User: An aspartate at the start of a helix marks the site on this target, the ribosome assembly RNA-binding protein YhbY from Spirochaetota. The binder is a nanobody, and each chain is numbered sequentially.

Target: METLKASDKKKLKQISHGMQPVIMLGKNGLTDALIKALKIELENHEVVKVRFQKFQDEKNDMIEGLASMTESTIIKIIGNVAVLYKKSSDPEKNIL

Starting nanobody: QVQLVESGGGLAKPGGSLRLSCVATGTIFLIVPRGWYRQAPGKDRELVAEISIRGRTKYADSVKGRFTISRDDAKNAVYLQMSDLKSEDTAVYYCNIKALTRVGGTYRLGDYWGQGTRVTVSS

Predicted starting complex, target first:
């Protein structure tokens, strides 16, 4: 569980620019299926945007929970979108 | 169902110390933040100290350097070590946690409060 350097965070923020959210937290809330999907996306793409379609008032606490459950790092939160990063176990997918 | 058990309040003299404890029990998957709030008579409830899931702490300016928040994740506990107590610290102190509980494949974020423990600082 490696702490990201400032230069790495800047690179990840730049990479995330223009990406579309692929994980949506909607009316069904924080489900096992959502967490499983997020883990798969993190393993395949390392940087994933999560959009909060519901639960905006609880967003910051839920994002902290999501990061903990997926062992990912919160790169930034802008409006209702969180950017998460986790290093893939597949070296061919590593972006840093 | 989550329950909070608070302890450690009471009467203290100025300059004295007390340690507040709060233990959460029940079906808890993950506690996100934990904190202590206080409410003096006729005043609004205010944050005293908070510790995040990552261990980052926040303190009210009025208690910085005198109070220390800590936690024990194995016991689902949060503590407030109060030192150099002043009469202005007299209040009811409330434990607060926000916790995820798992119900039927869904994680629900709940906001849980203790019943409060009285701290009185007087000579």
């Amino acid at each position: 569980m490696e702490t990201l350097k400032a230069s790495d965070k800047k690179k990840l923020k730049q990479i995330s620019h223009g990406m579309q959210p692929v994980i949506m937290l909607g009316k069904n809330g924080l489900t096992d299926a959502l967490i499983k999907a997020l883990k798969i996306e993190l393993e395949n793409h390392e940087v994933v945007k999560v959009r909060f379609q519901k639960f905006q008032d609880e967003k910051n606490d839920m994002i902290e929970g999501l990061a903990s459950m997926t062992e990912s790092t919160i790169i930034k939160i802008i409006g209702n979108v969180a950017v998460l990063y986790k290093k893939s176990s597949d070296p061919e997918k590593n972006i840093l | 169902q989550v329950q909070l058990v608070e302890s450690g309040g009471g009467l203290a003299k100025p300059g004295g110390s007390l340690r507040l404890s709060c233990v959460a029990t029940g079906t808890i998957f993950l506690i996100v933040p934990r904190g202590w709030y206080r409410q003096a008579p006729g005043k609004d409830r205010e944050l005293v100290a908070e510790i995040s899931i990552r261990g980052r702490t926040k303190y009210a300016d009025s208690v910085k350097g005198r109070f220390t928040i800590s936690r024990d994740d194995a016991k689902n506990a949060v503590y407030l070590q109060m030192s150099d107590l002043k009469s202005e610290d007299t209040a009811v102190y409330y434990c607060n946690i926000k916790a995820l509980t798992r119900v039927g494949g869904t994680y629900r974020l709940g906001d849980y409060w203790g019943q409060g423990t009285r701290v009185t600082v007087s000579s």

How do they meet?

Reply: All structures and binding changes here are computational predictions, not observations. That aspartate is the target's Asp32. The nanobody's CDR3 meets it and the neighbouring loop, while CDR1 and CDR2 lie against the helix running from Glu58 to Met69.

User: What does L30H/L109Y do? The binder's Leu30 grazes the target's Gly65, Ser68 and Met69, and its Leu109 rests on Glu58.

Reply: Computed binding goes down, so the starting design remains the current lead. No reliable pose emerges. Larger, more polar rings may fit poorly against the helix, but either substitution could be responsible.

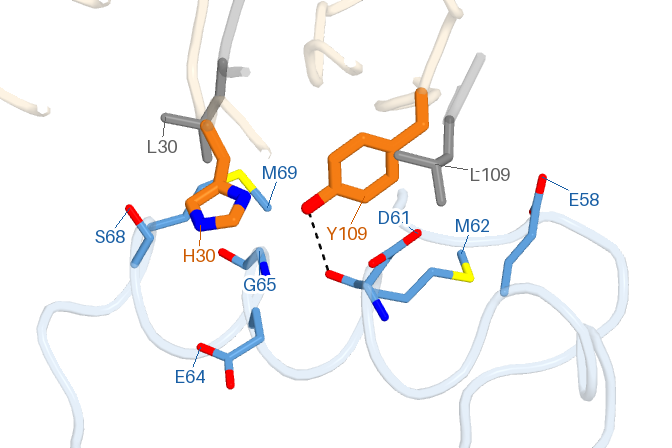
L30H/L109Y near the target's Glu58, Gly65, Ser68 and Met69, with old side chains gray, new ones orange and target residues blue. Dashes in these pictures mark polar contacts in a single prediction; the text counts only contacts that most of the models share.

User: And R54N/G105S? The binder's Arg54 forms a salt bridge with the target's Glu64, and Gly105 has a backbone-to-backbone hydrogen bond with Asp32.

Reply: Computed binding goes up sharply, making this variant the current lead. Asn54 only brushes Glu64, and Ser105 keeps the backbone bond. That salt bridge appears dispensable, though the contacts do not explain the gain.

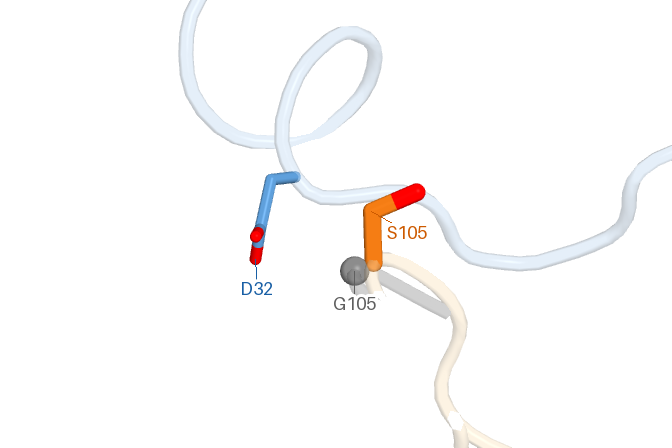
G105S beside the target's Asp32.

User: What about L30S/Y107N? The binder's Leu30 now lies on the target's Gly65. Tyr107 packs against the target's Leu30 and Ile35, hydrogen-bonds to Asp32 and pairs its backbone with that same leucine's.

Reply: The pair is expected to hurt badly, and the complex has no dependable pose. Both replacements are small and polar, so they probably give up nonpolar surface that the target's side chains settle against.

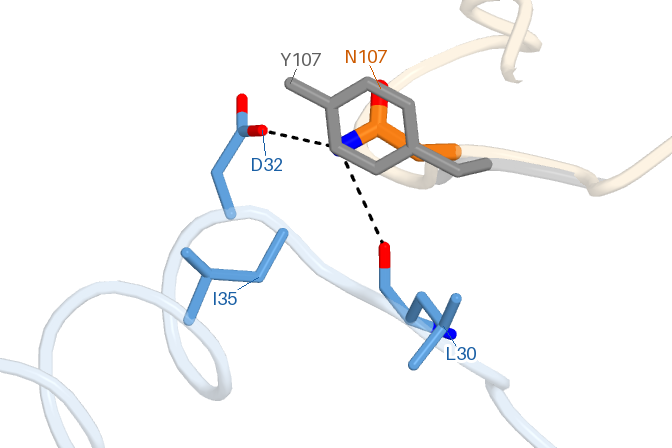
Y107N with the target's Leu30, Asp32 and Ile35.

User: V32F/Y107F changes that tyrosine again, along with the binder's Val32, which sits against the target's Asp61. How does it fare?

Reply: Computed binding goes down steeply, with no trustworthy pose. Phenylalanine keeps the ring at 107 but lacks the hydroxyl, a possible partner for Asp32. Crowding at binder position 32 could equally be the cause.

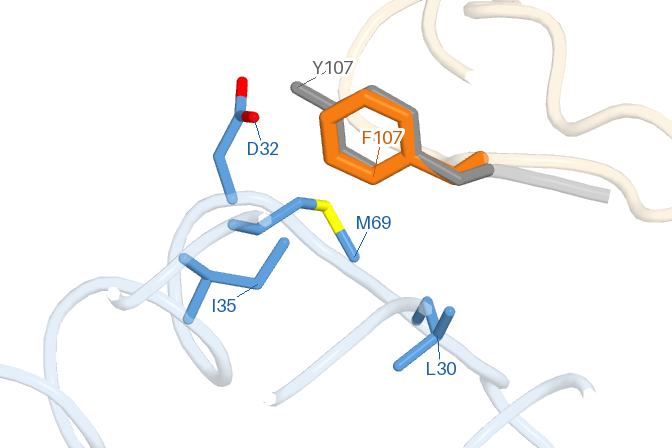
Y107F among the target's Leu30, Asp32, Ile35 and Met69.

User: In I53K/S105G, the binder's Ile53 starts out on the target's Ser68, and Ser105 holds the backbone bond to Asp32. What happens?

Reply: This is expected to hurt greatly, and the binder's placement becomes uncertain. Lysine puts a charge on a packing surface, while glycine may loosen CDR3. The starting design docks with Gly105, so glycine need not prevent a pose by itself.

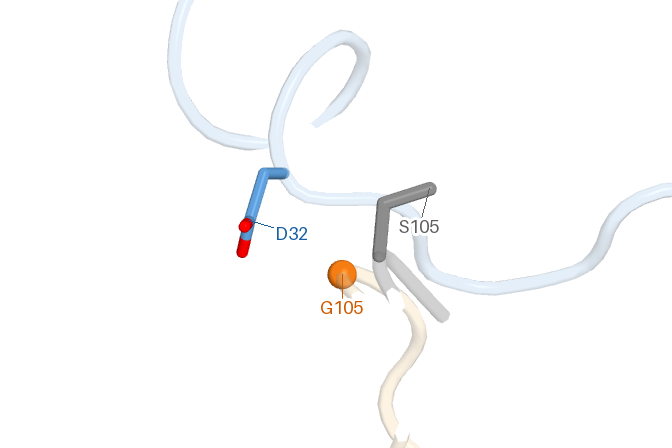
S105G next to the target's Asp32.

User: How about L30F/R102Q? The binder's Leu30 touches the target's Gly65, and Arg102 is salt-bridged to Asp32.

Reply: Computed binding goes down a long way, leaving no convincing pose. Neutral glutamine cannot replace the charge pairing with Asp32, and phenylalanine may be too bulky against the helix.

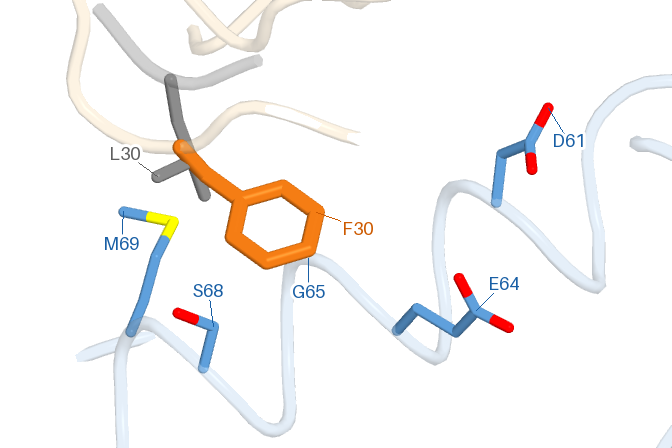
L30F facing the target's Asp61, Glu64, Gly65, Ser68 and Met69.

User: What comes of N54L/R108H? The binder's Asn54 skims the target's Glu64, and Arg108 has no lasting contact.

Reply: It is expected to help, and it becomes the current lead. Leu54 packs against the target's Glu64, Ala67, Ser68 and Ile74, while His108 also lacks a steady partner. The binder's Ser52 gains a hydrogen bond to Glu64, Ser105 settles on Asp32 and Tyr107 on Thr31. Leucine covering a partly nonpolar patch is the likeliest reason, although the histidine may contribute indirectly.

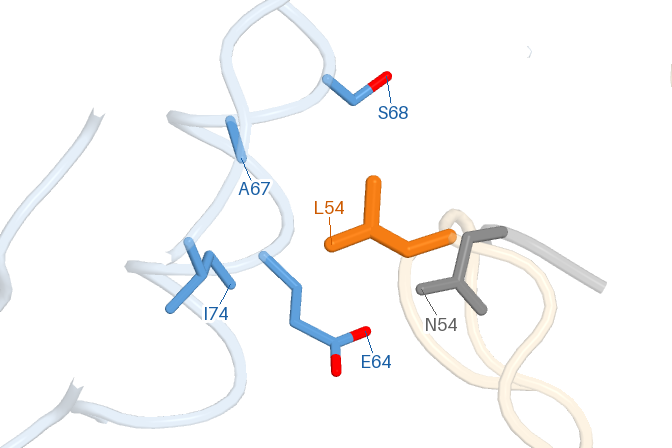
N54L with the target's Glu64, Ala67, Ser68 and Ile74.

User: And L30F/R56S? The binder's Leu30 is still on the target's Gly65, and Arg56 makes a salt bridge with Glu64.

Reply: Computed binding goes down heavily. Phe30 spreads over Glu64, Gly65 and Ser68, but Ser56 has no steady contact. The binder's Ser52 loses Glu64, Pro33 loses Asp61, and Ile53 moves from Ser68 to Asn60. Its Arg71 picks up Glu64 and Tyr107 reaches Met69. This suggests a shifted binder whose new contacts fail to repay the old.

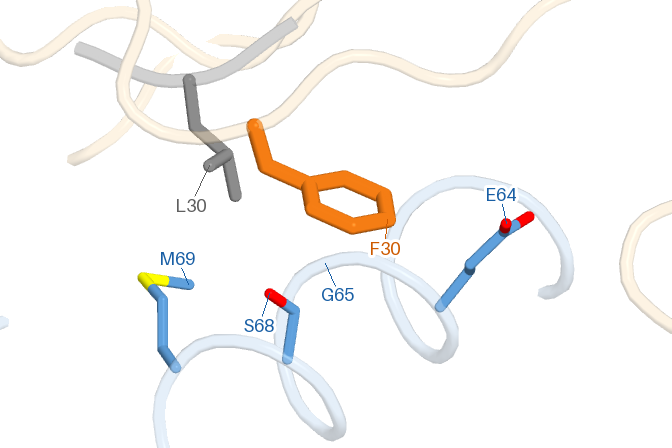
L30F against the target's Glu64, Gly65, Ser68 and Met69.

User: What does P33L/R102K do? The binder's Pro33 leans on the target's Asp61, and Arg102 pairs with Asp32.

Reply: Computed binding goes up, and this is now the current lead. Lys102 preserves the salt bridge, while Leu33 scarcely reaches Asp61. Either positive side chain seems to serve at 102, but the contacts leave the improvement unexplained.

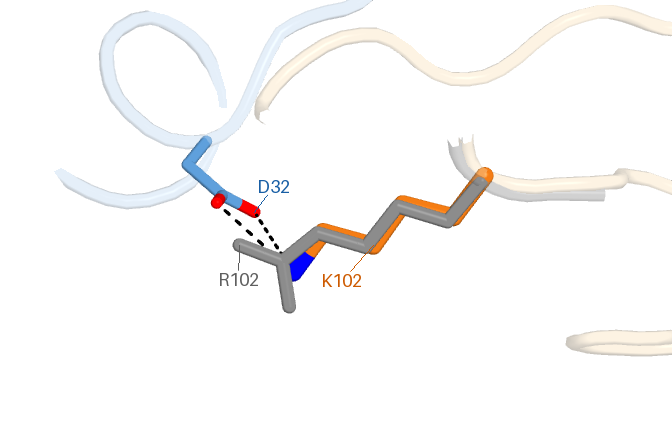
R102K beside the target's Asp32.

User: Then L54A/S105L? The binder's Leu54 covers the target's Glu64 and Ser68, and Ser105 both packs on Asp32 and bonds to its backbone.

Reply: The combination is expected to hurt. Ala54 hardly touches Glu64, and Leu105 keeps the backbone bond without the packing. The binder's Ser52 loses its bond to Glu64, though Tyr107 gains Met69. Alanine is probably too short to cover the helix, and leucine may fit less closely beside Asp32.

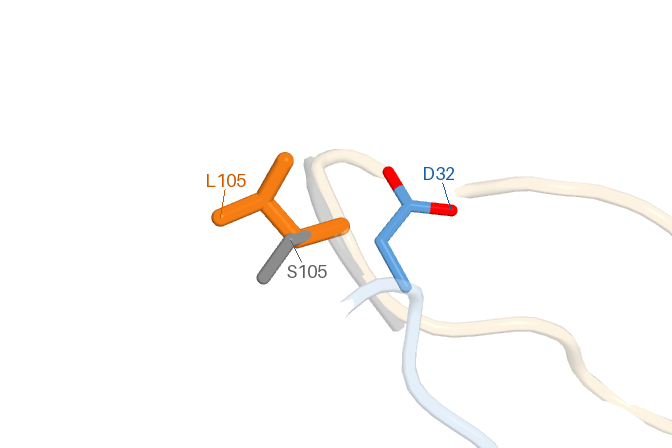
S105L at the target's Asp32.

User: What about I53L/K98R? The binder's Ile53 lies on the target's Glu64 and Ser68, and Lys98 forms a salt bridge with Asp61.

Reply: Computed binding goes down. Both positions keep their partners, and Leu53 and Leu54 even add backbone hydrogen bonds with Glu64. However, Leu54 comes off Ser68 and Tyr107 off the target's Ile35. The altered shapes may cost more in packing than the new bonds return.

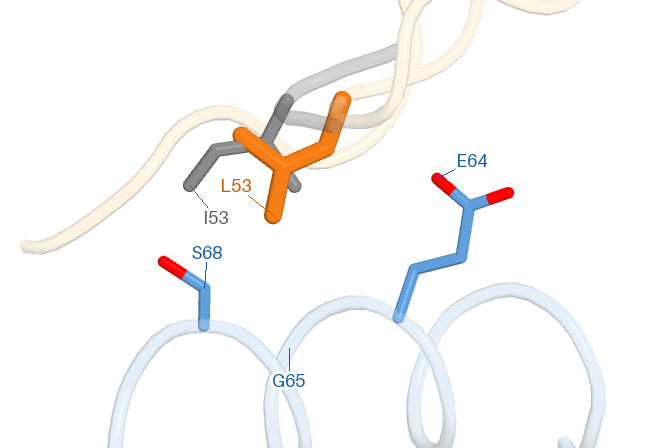
I53L with the target's Glu64, Gly65 and Ser68.

User: How does R56Q/S105T fare? The binder's Arg56 pairs with the target's Glu64, and Ser105 sits on Asp32 with its backbone bond.

Reply: It is expected to hurt. Thr105 retains both interactions, whereas Gln56 finds no stable partner. The missing salt bridge is the more likely cause, consistent with the earlier serine at 56.

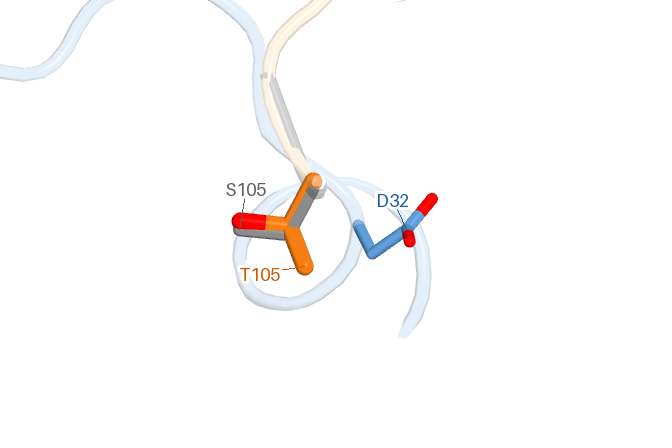
S105T next to the target's Asp32.

User: And F29L/K98M? The binder's Phe29 packs against the target's Met69, and Lys98 pairs with Asp61.

Reply: Computed binding goes down drastically, with no reliable pose. Methionine resembles lysine in shape but offers Asp61 no charge, and leucine offers Met69 no aromatic face. Either loss could matter.

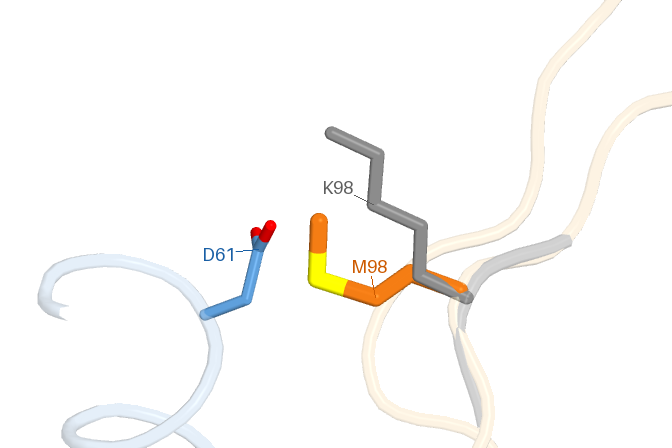
K98M near the target's Asp61, overlaid on the current lead's pose.

User: What happens with R56K/L100N? The binder's Arg56 bridges to the target's Glu64, and Leu100 rests on the target's Leu30.

Reply: This is expected to hurt severely, and no clear pose survives. Asparagine probably spoils a hydrophobic contact between leucines. Lysine keeps the charge at 56, but its shorter reach may also count.

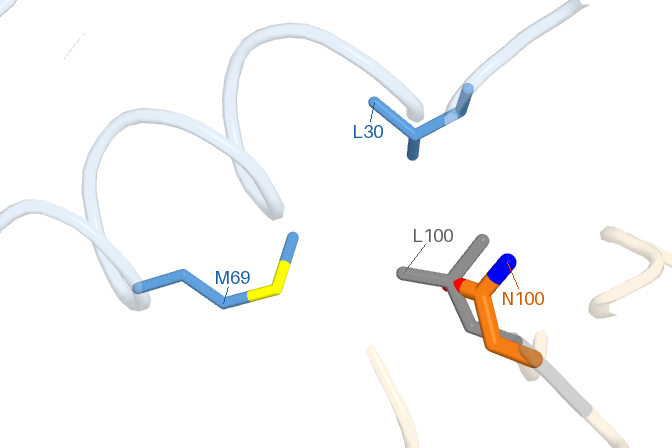
L100N near the target's Leu30 and Met69, overlaid on the current lead's pose.

User: How about L33F/L109F? The binder's Leu33 grazes the target's Asp61, and Leu109 lies across Glu58, Asp61 and Met62.

Reply: Computed binding goes down. Phe33 packs on Asp61 and Glu64, Phe109 keeps the same partners, and the binder's Val32 gains Glu64 and Gly65. Yet Tyr107 loses the target's Ile35. The extra bulk may tilt the binder, trading a hydrophobic contact for less useful ones on acidic residues.

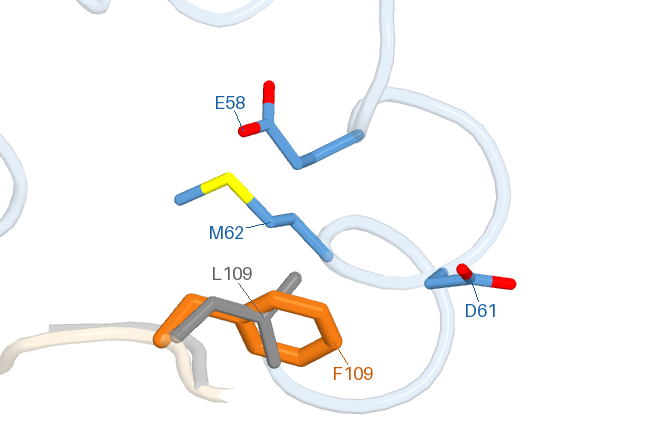
L109F over the target's Glu58, Asp61 and Met62.

User: What does S52V/I53M do? The binder's Ser52 hydrogen-bonds to the target's Glu64, and Ile53 packs on Glu64 and Ser68.

Reply: It is expected to hurt a great deal. Val52 touches Glu64 but has no hydroxyl to bond with, and Met53 holds only Ser68. The binder's Arg56 loses its salt bridge and Leu54 leaves Ser68, although its Leu30 gains Gly65 and Tyr107 gains Met69. Unravelling the polar network around Glu64 is a plausible cause.

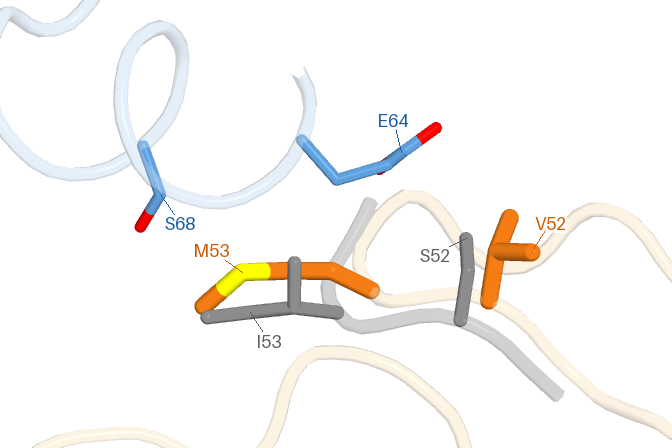
S52V/I53M with the target's Glu64 and Ser68.

User: And L100G/S105E? The binder's Leu100 contacts the target's Leu30, and Ser105 nestles against Asp32, bonded through the backbone.

Reply: Computed binding goes down sharply, and the pose is unresolved. Glycine removes the hydrophobic side chain, while glutamate brings a negative charge close to Asp32, which probably repels it.

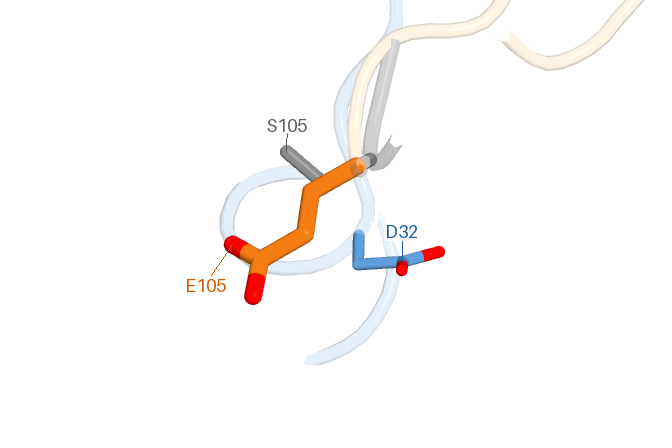
S105E beside the target's Asp32.

User: Which design comes out best, and what does this target want?

Reply: The best is the lead reached with P33L/R102K. Relative to the start it carries P33L, R54L, R102K, G105S and R108H, with a confidently modelled interface and far better predicted binding.

Its sequence: QVQLVESGGGLAKPGGSLRLSCVATGTIFLIVLRGWYRQAPGKDRELVAEISILGRTKYADSVKGRFTISRDDAKNAVYLQMSDLKSEDTAVYYCNIKALTKVGSTYHLGDYWGQGTRVTVSS

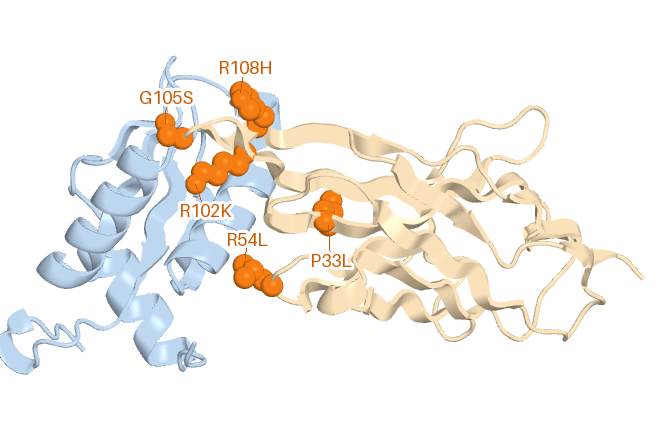
The whole final complex, with the target pale blue, the binder pale orange and side chains that differ from the start as orange spheres.

Because substitutions come in pairs, each position's preference is an inference. The predictions favor positive side chains facing the target's acids: the binder's Lys102 at Asp32, Lys98 at Asp61 and Arg56 at Glu64, supported by the hydroxyl of Ser52.

They also favor close packing between those charges. In CDR3, Tyr107 and Leu100 cover the target's Leu30, with the tyrosine also reaching Ile35 and bonding to Asp32. A small serine at 105 fits against Asp32 while its backbone pairs with the target's. Along the helix, the binder's Ile53 and Leu54 suit Glu64 and Ser68, Phe29 suits Met69, and Leu109 suits Met62 and its acidic neighbours.

The predictions disfavor neutralizing those positive residues, putting an acid beside Asp32, shrinking the hydrophobic side chains or making them polar, and adding aromatic bulk at binder positions 30, 32, 33 or 109. Extra contacts bring no predicted benefit here when established ones are lost in exchange.